The surface this nanobody covers on its target, a polyhydroxyalkanoic acid system protein (PHA_gran_rgn) from Roseimaritima, is largely helical. A patch of nonpolar side chains lies between charged helical residues on one side and a strand and loops on the other. Every structure and binding effect described here is predicted by computation; none has been measured.

Target sequence: MPAFKAAVPHHLSAEEAKQRVDSLMQSIDQKYPGMVTNLNSEWNGNVLSLAFTVYGFNIKSNMKVEDKKVDIDGNIPLAALPFKGRIQETISEKLKELLA

Starting nanobody: QVQLVESGGGSVQAGGSLRLSCAASGNTRGITAMGWFRQGPGKEREGVASISTYNGKAYYTDSVKGRFTISQDNAKNTIYLQMNSLKPEDTAMYFCAGEVKRSGSYSGNRYDMYWGRGTQVTVSS

Numbering runs sequentially along each chain, without an antibody scheme. At the start, the binder's CDR1 and CDR2 loops meet the target around Pro82, while CDR3 reaches target Phe83, Arg86, Glu89 and Glu93. In the binder's framework, Phe37 rests against target Phe57 and Phe83, and Gly47 forms a backbone hydrogen bond with target Gly56. Each step modifies the working design, the best so far, and is compared with it.

## Step 1: Y59Q

With Y59Q in CDR2, predicted binding is reduced. Binder Tyr59 lies against target Leu78, Leu81 and Pro82, a nonpolar surface that probably suits a broad ring better than glutamine's polar amide. The variant cannot be placed reliably on the target, and tyrosine stays.

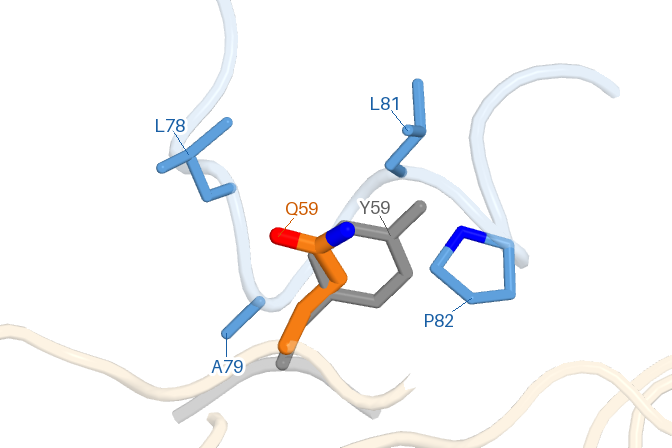
Y59Q beside target Leu78, Leu81 and Pro82, with the old side chain gray, the new one orange and target residues blue. Throughout, dashed lines are the polar contacts of just the one model drawn; only those that persist from model to model count as bonds in the text.

## Step 2: S50T and Y111T

Together, S50T in CDR2 and Y111T in CDR3 are expected to help, and both enter the working design. Binder Thr50 keeps serine's hydrogen bond to the backbone of target Ala79 and its contact with Pro82, and, one methyl group larger, also reaches Phe83. Binder Thr111 gives up tyrosine's packing against target Gly85 and Arg86 and a backbone hydrogen bond to Glu89, but keeps the one to Arg86. Either replacement could account for the gain.

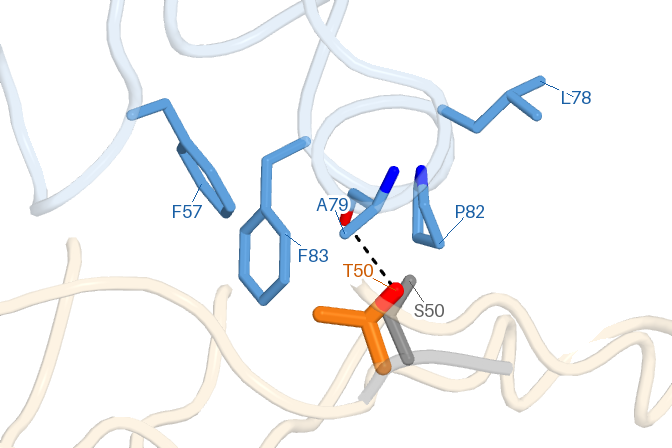
S50T near target Ala79, Pro82 and Phe83.

## Step 3: N109P

N109P in CDR3 leaves predicted binding essentially unchanged. Asparagine and proline both only graze target Glu89, while elsewhere binder Trp115 loses contact with target Tyr55. The replacement is not adopted.

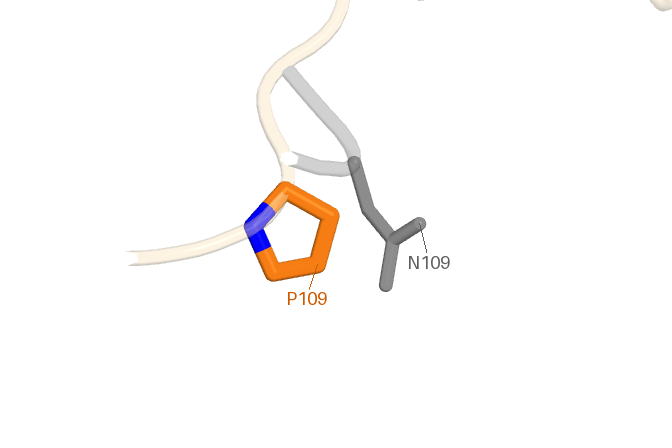
N109P, with no target residue close enough to draw.

## Step 4: R102F and D112W

The CDR3 pair R102F and D112W is predicted to destabilize the complex severely. In the working design, binder Arg102 sits near the like charge of target Arg86, which binder Asp112 just brushes. Two aromatic rings may be too bulky here, but the variant gives no trustworthy arrangement to inspect. Both are dropped.

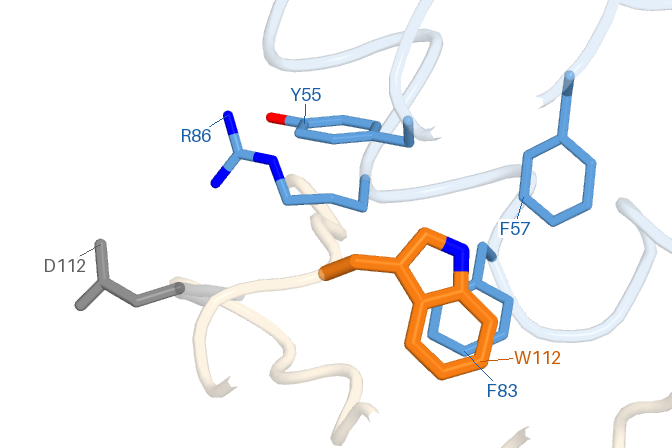
D112W overlaid on the earlier pose, near target Tyr55, Phe83 and Arg86.

## Step 5: Y59I and M113S

A design carrying Y59I and M113S is expected to be a much weaker binder and is set aside. Binder Met113, in CDR3, nestles against target Tyr55, Phe83 and Arg86, while binder Tyr59 covers the target's Leu78 patch. Shrinking both plausibly strips packing from two places, although the new contacts are uncertain.

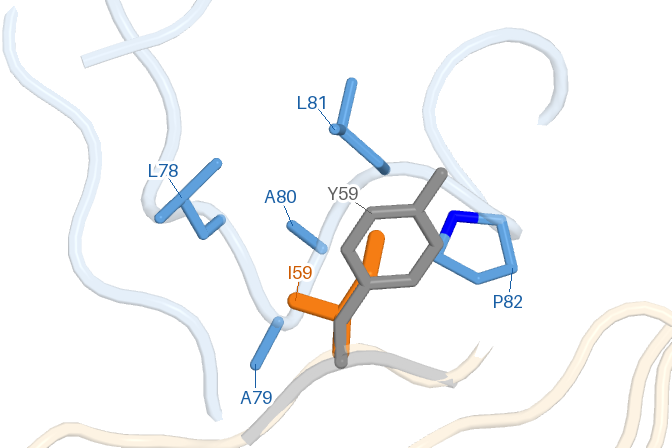
Y59I overlaid on the earlier pose, near target Leu78, Leu81 and Pro82.

## Step 6: M113W

On its own, M113W sharply reduces predicted binding. Flexible methionine can bend to fit among target Tyr55, Phe83 and Arg86, where a large, rigid indole probably cannot. No dependable binding mode emerges, and the binder keeps Met113.

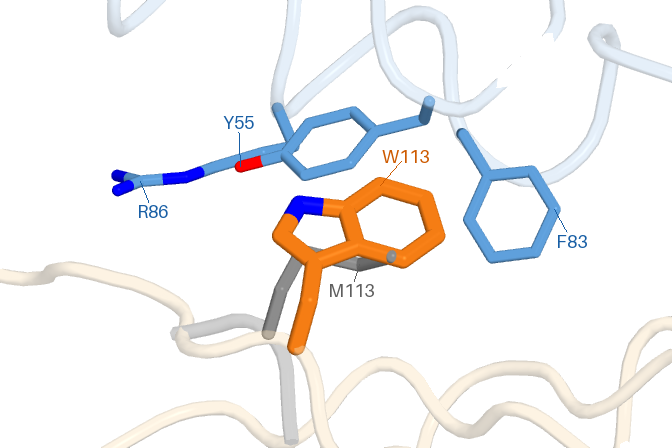
M113W among target Tyr55, Phe83 and Arg86.

## Step 7: D112T and M113T

Combining D112T with M113T is expected to hurt badly, so neither is kept. Binder Asp112 hardly touches target Arg86, which makes the loss of methionine's long reach toward target Tyr55 and Phe83 the likelier cause. With two replacements and no reliable model of the complex, that remains an inference.

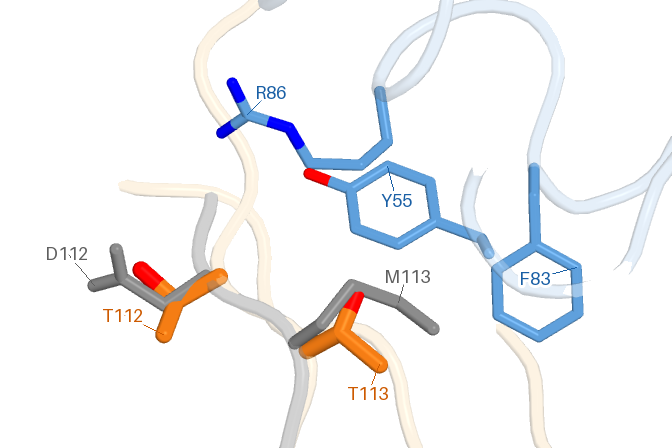
D112T and M113T overlaid on the earlier pose, near target Tyr55, Phe83 and Arg86.

## Step 8: T50I

T50I is far inferior by the score, and threonine stays. Isoleucine is larger and lacks the hydroxyl that can bond to the backbone of target Ala79. Either crowding beside target Pro82 and Phe83 or the missing bond could explain why the variant finds no convincing fit.

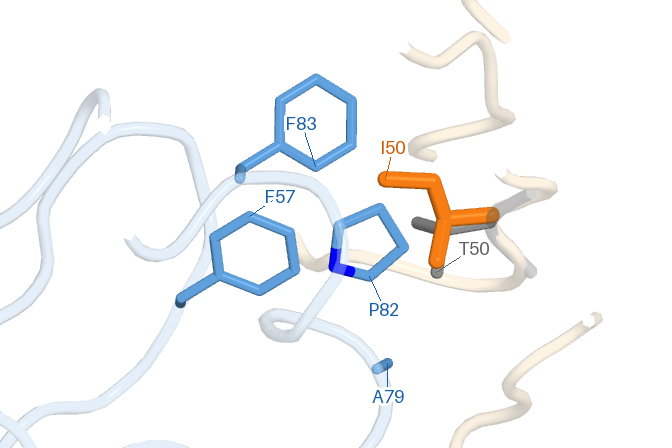
T50I overlaid on the earlier pose, near target Ala79, Pro82 and Phe83.

## Step 9: E99V

With E99V in CDR3, predicted binding is greatly improved, and valine joins the working design. Both side chains lie against target Phe83 and Arg86. Glutamate might seem the natural partner for arginine, but it forms no salt bridge here. Valine probably supplies the packing without the cost of burying a charge beside a phenyl ring. Elsewhere, binder Thr111 gains contact with target Glu89, and binder Arg102 no longer sits near target Arg86, which may ease repulsion.

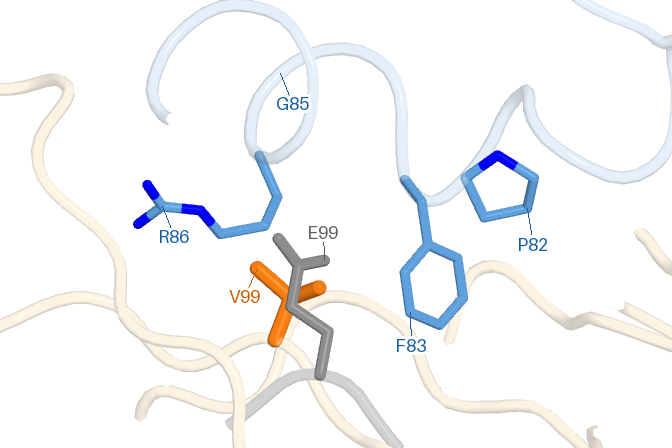
E99V beside target Phe83 and Arg86.

## Step 10: R29G and M113Y

R29G with M113Y is expected to give a much weaker binder, and the pair is discarded. Binder Arg29, in CDR1, has no consistent target contact, so suspicion falls on the stiff ring replacing methionine among target Tyr55, Phe83 and Arg86. The variant's placement is unresolved, and glycine could also loosen CDR1.

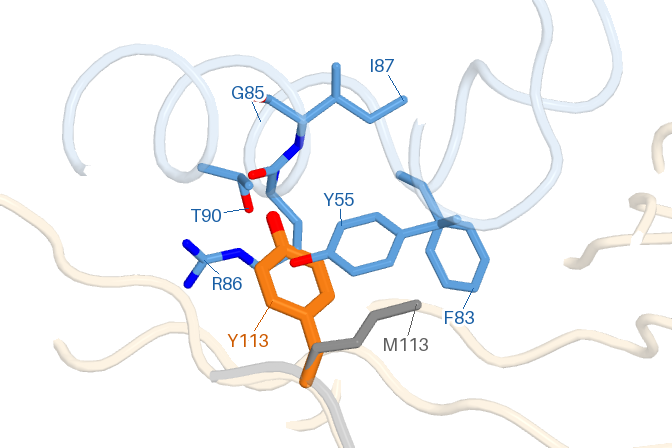
M113Y overlaid on the earlier pose, near target Tyr55, Phe83 and Arg86.

## Step 11: N109I and M113E

N109I and M113E together are predicted to destabilize the complex and are not retained. Binder Ile109, like asparagine, only skims target Glu89. Binder Glu113 still touches target Tyr55 and Arg86 and adds a salt bridge to the latter, but loses Phe83. The charge pair may not repay the lost nonpolar packing, even though binder Ala97 now meets that ring. Binder Arg102 also returns near target Arg86, and binder Thr111 stops packing against target Glu89.

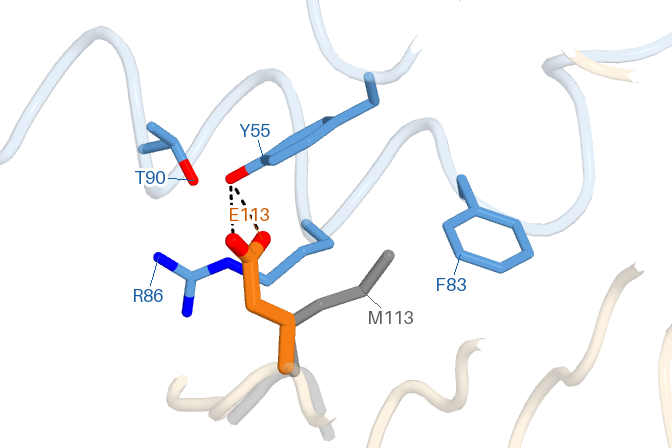
M113E near target Tyr55, Phe83 and Arg86.

## Step 12: R110T and M113Y

Pairing R110T with M113Y greatly reduces predicted binding, leaving the working design as it is. Binder Arg110 by now has only a glancing contact with target Glu89. The new contacts cannot be established, but another poor result with Tyr113 suggests that it fits methionine's niche badly.

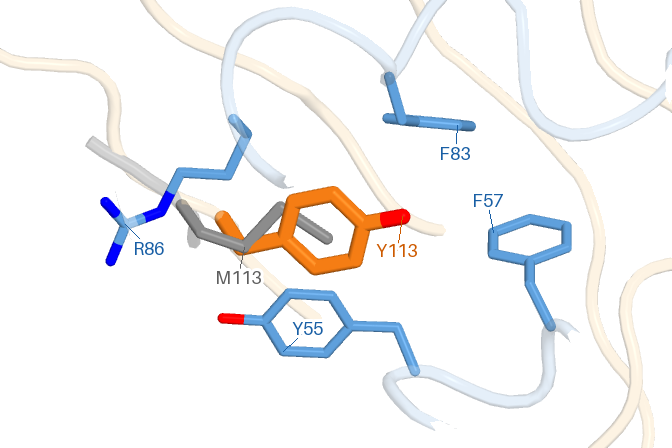
M113Y beside target Tyr55, Phe57, Phe83 and Arg86.

## Step 13: T50N and T111G

The combination of T50N and T111G is far inferior by the score and is rejected. Binder Asn50 preserves threonine's contacts with target Ala79, Pro82 and Phe83. Binder Thr111 at this stage hydrogen-bonds to target Arg86 and Glu89 through both backbone and side chain, and glycine keeps only the backbone bonds. That loss, a floppier loop or a poorer fit of asparagine may outweigh a salt bridge gained between binder Arg110 and target Glu89.

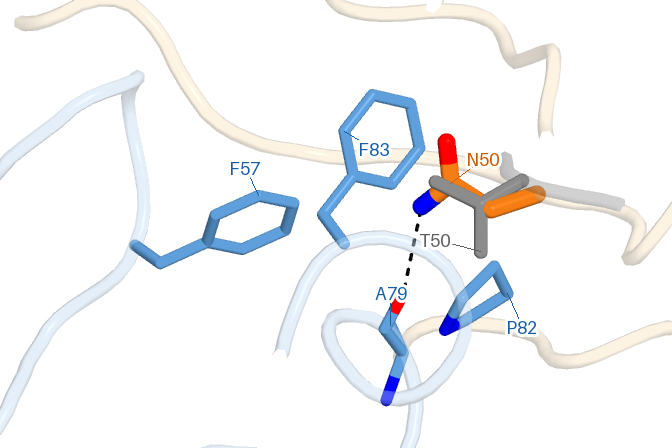
T50N near target Ala79, Pro82 and Phe83.

## Step 14: I51L and N109P

I51L and N109P are predicted to stabilize the complex, and both are carried forward. Binder position 51, in CDR2, scarcely meets target Pro82 with either side chain. Binder Pro109 trades asparagine's faint touch on target Glu89 for packing against Glu93, and the backbone of binder Arg110 gains a hydrogen bond to target Glu89. Proline may set the loop in a useful shape. It made no clear difference in step 3, however, so any benefit may depend on Leu51 or Val99 in the binder.

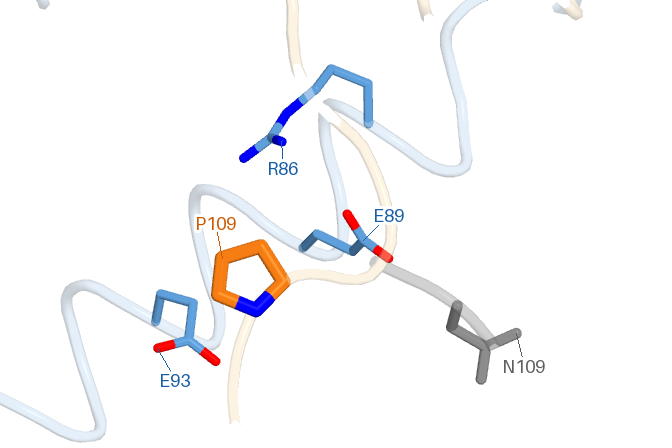
N109P near target Arg86, Glu89 and Glu93, with the old binder overlaid on the new pose.

## Step 15: A33Y and P109Y

Introducing A33Y and P109Y is expected to hurt greatly, and neither stays. Binder Ala33, in CDR1, tucks against target Pro82 and Phe83, where tyrosine may lack room. Replacing binder Pro109 also removes a backbone constraint beside target Glu93. The modelled complex is too uncertain to distinguish these explanations.

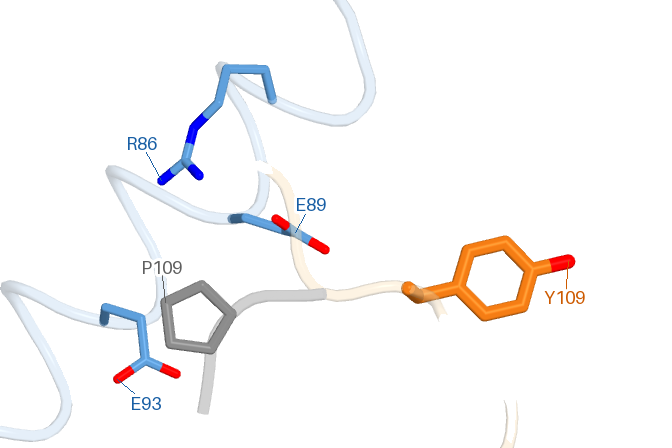
P109Y overlaid on the earlier pose, near target Arg86, Glu89 and Glu93.

## Step 16: T50V and R110N

With T50V and R110N, predicted binding is strongly reduced, so both are dropped. Binder Asn110 keeps the backbone hydrogen bond to target Glu89. Binder Val50, nearly threonine's shape, still rests on target Pro82 and Phe83 but loses the bond to Ala79. This points to the missing hydroxyl, though R110N may contribute.

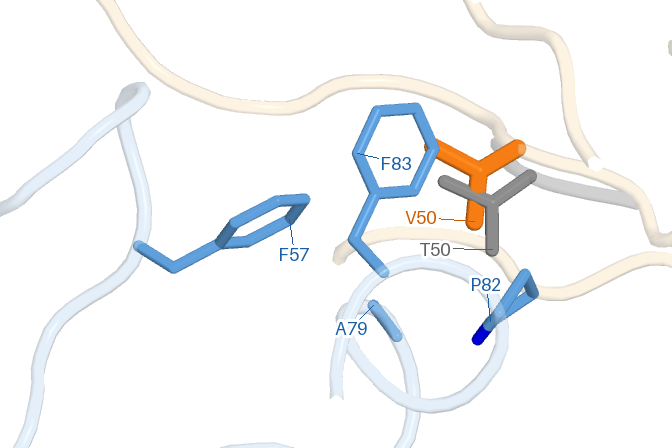
T50V near target Ala79, Pro82 and Phe83.

## Step 17: S52N and V99Q

The variant with S52N and V99Q is expected to be a far weaker binder and is not kept. Binder position 52 remains at the fringe of target Pro82. Binder Gln99 retains valine's packing partners and adds hydrogen bonds to the backbone of target Pro82 and Arg86, while binder Thr111 loses its side-chain bond to that arginine. As with glutamate, burying a polar group here may cost more than it returns.

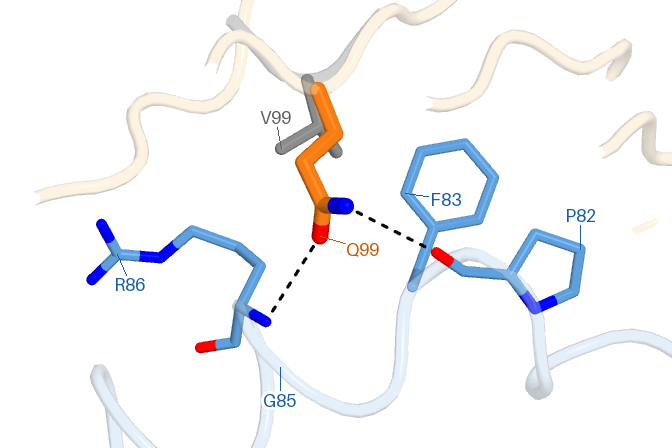
V99Q beside target Pro82, Phe83 and Arg86.

## What this target wants

The best design comes from step 14 and carries S50T, I51L, E99V, N109P and Y111T. Its predicted binding is greatly improved over the start, and its interface is modelled with confidence.

Final nanobody: QVQLVESGGGSVQAGGSLRLSCAASGNTRGITAMGWFRQGPGKEREGVATLSTYNGKAYYTDSVKGRFTISQDNAKNTIYLQMNSLKPEDTAMYFCAGVVKRSGSYSGPRTDMYWGRGTQVTVSS

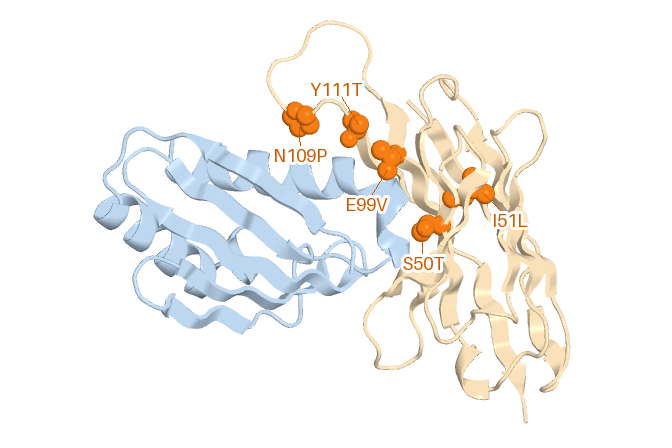
The final complex, with the target pale blue, the binder pale orange and side chains that differ from the start as orange spheres.

The predictions favor a closely fitted nonpolar cover around target Pro82 and Phe83. On the binder, that means compact Val99, flexible Met113 reaching to target Tyr55, aromatic Tyr59 over target Leu78 and Leu81, and probably a small residue at position 33. Binder position 50 does best with threonine, which combines packing with a hydrogen bond to the backbone of target Ala79. The binder's framework contacts, from Phe37, Glu44, Gly47 and Trp115, extend the interface but are untested.

Along the target's charged Arg86, Glu89 and Glu93, the predictions favor hydrogen bonds from binder Thr111 and the CDR3 backbone, with Pro109 packed alongside. They argue against charged or polar side chains at binder position 99, bulky rings or short or charged residues at 113, and losing the hydroxyl at 50 or the ring at 59. An added salt bridge or hydrogen bond does not guarantee better predicted binding when it comes at the expense of a well-fitted nonpolar side chain.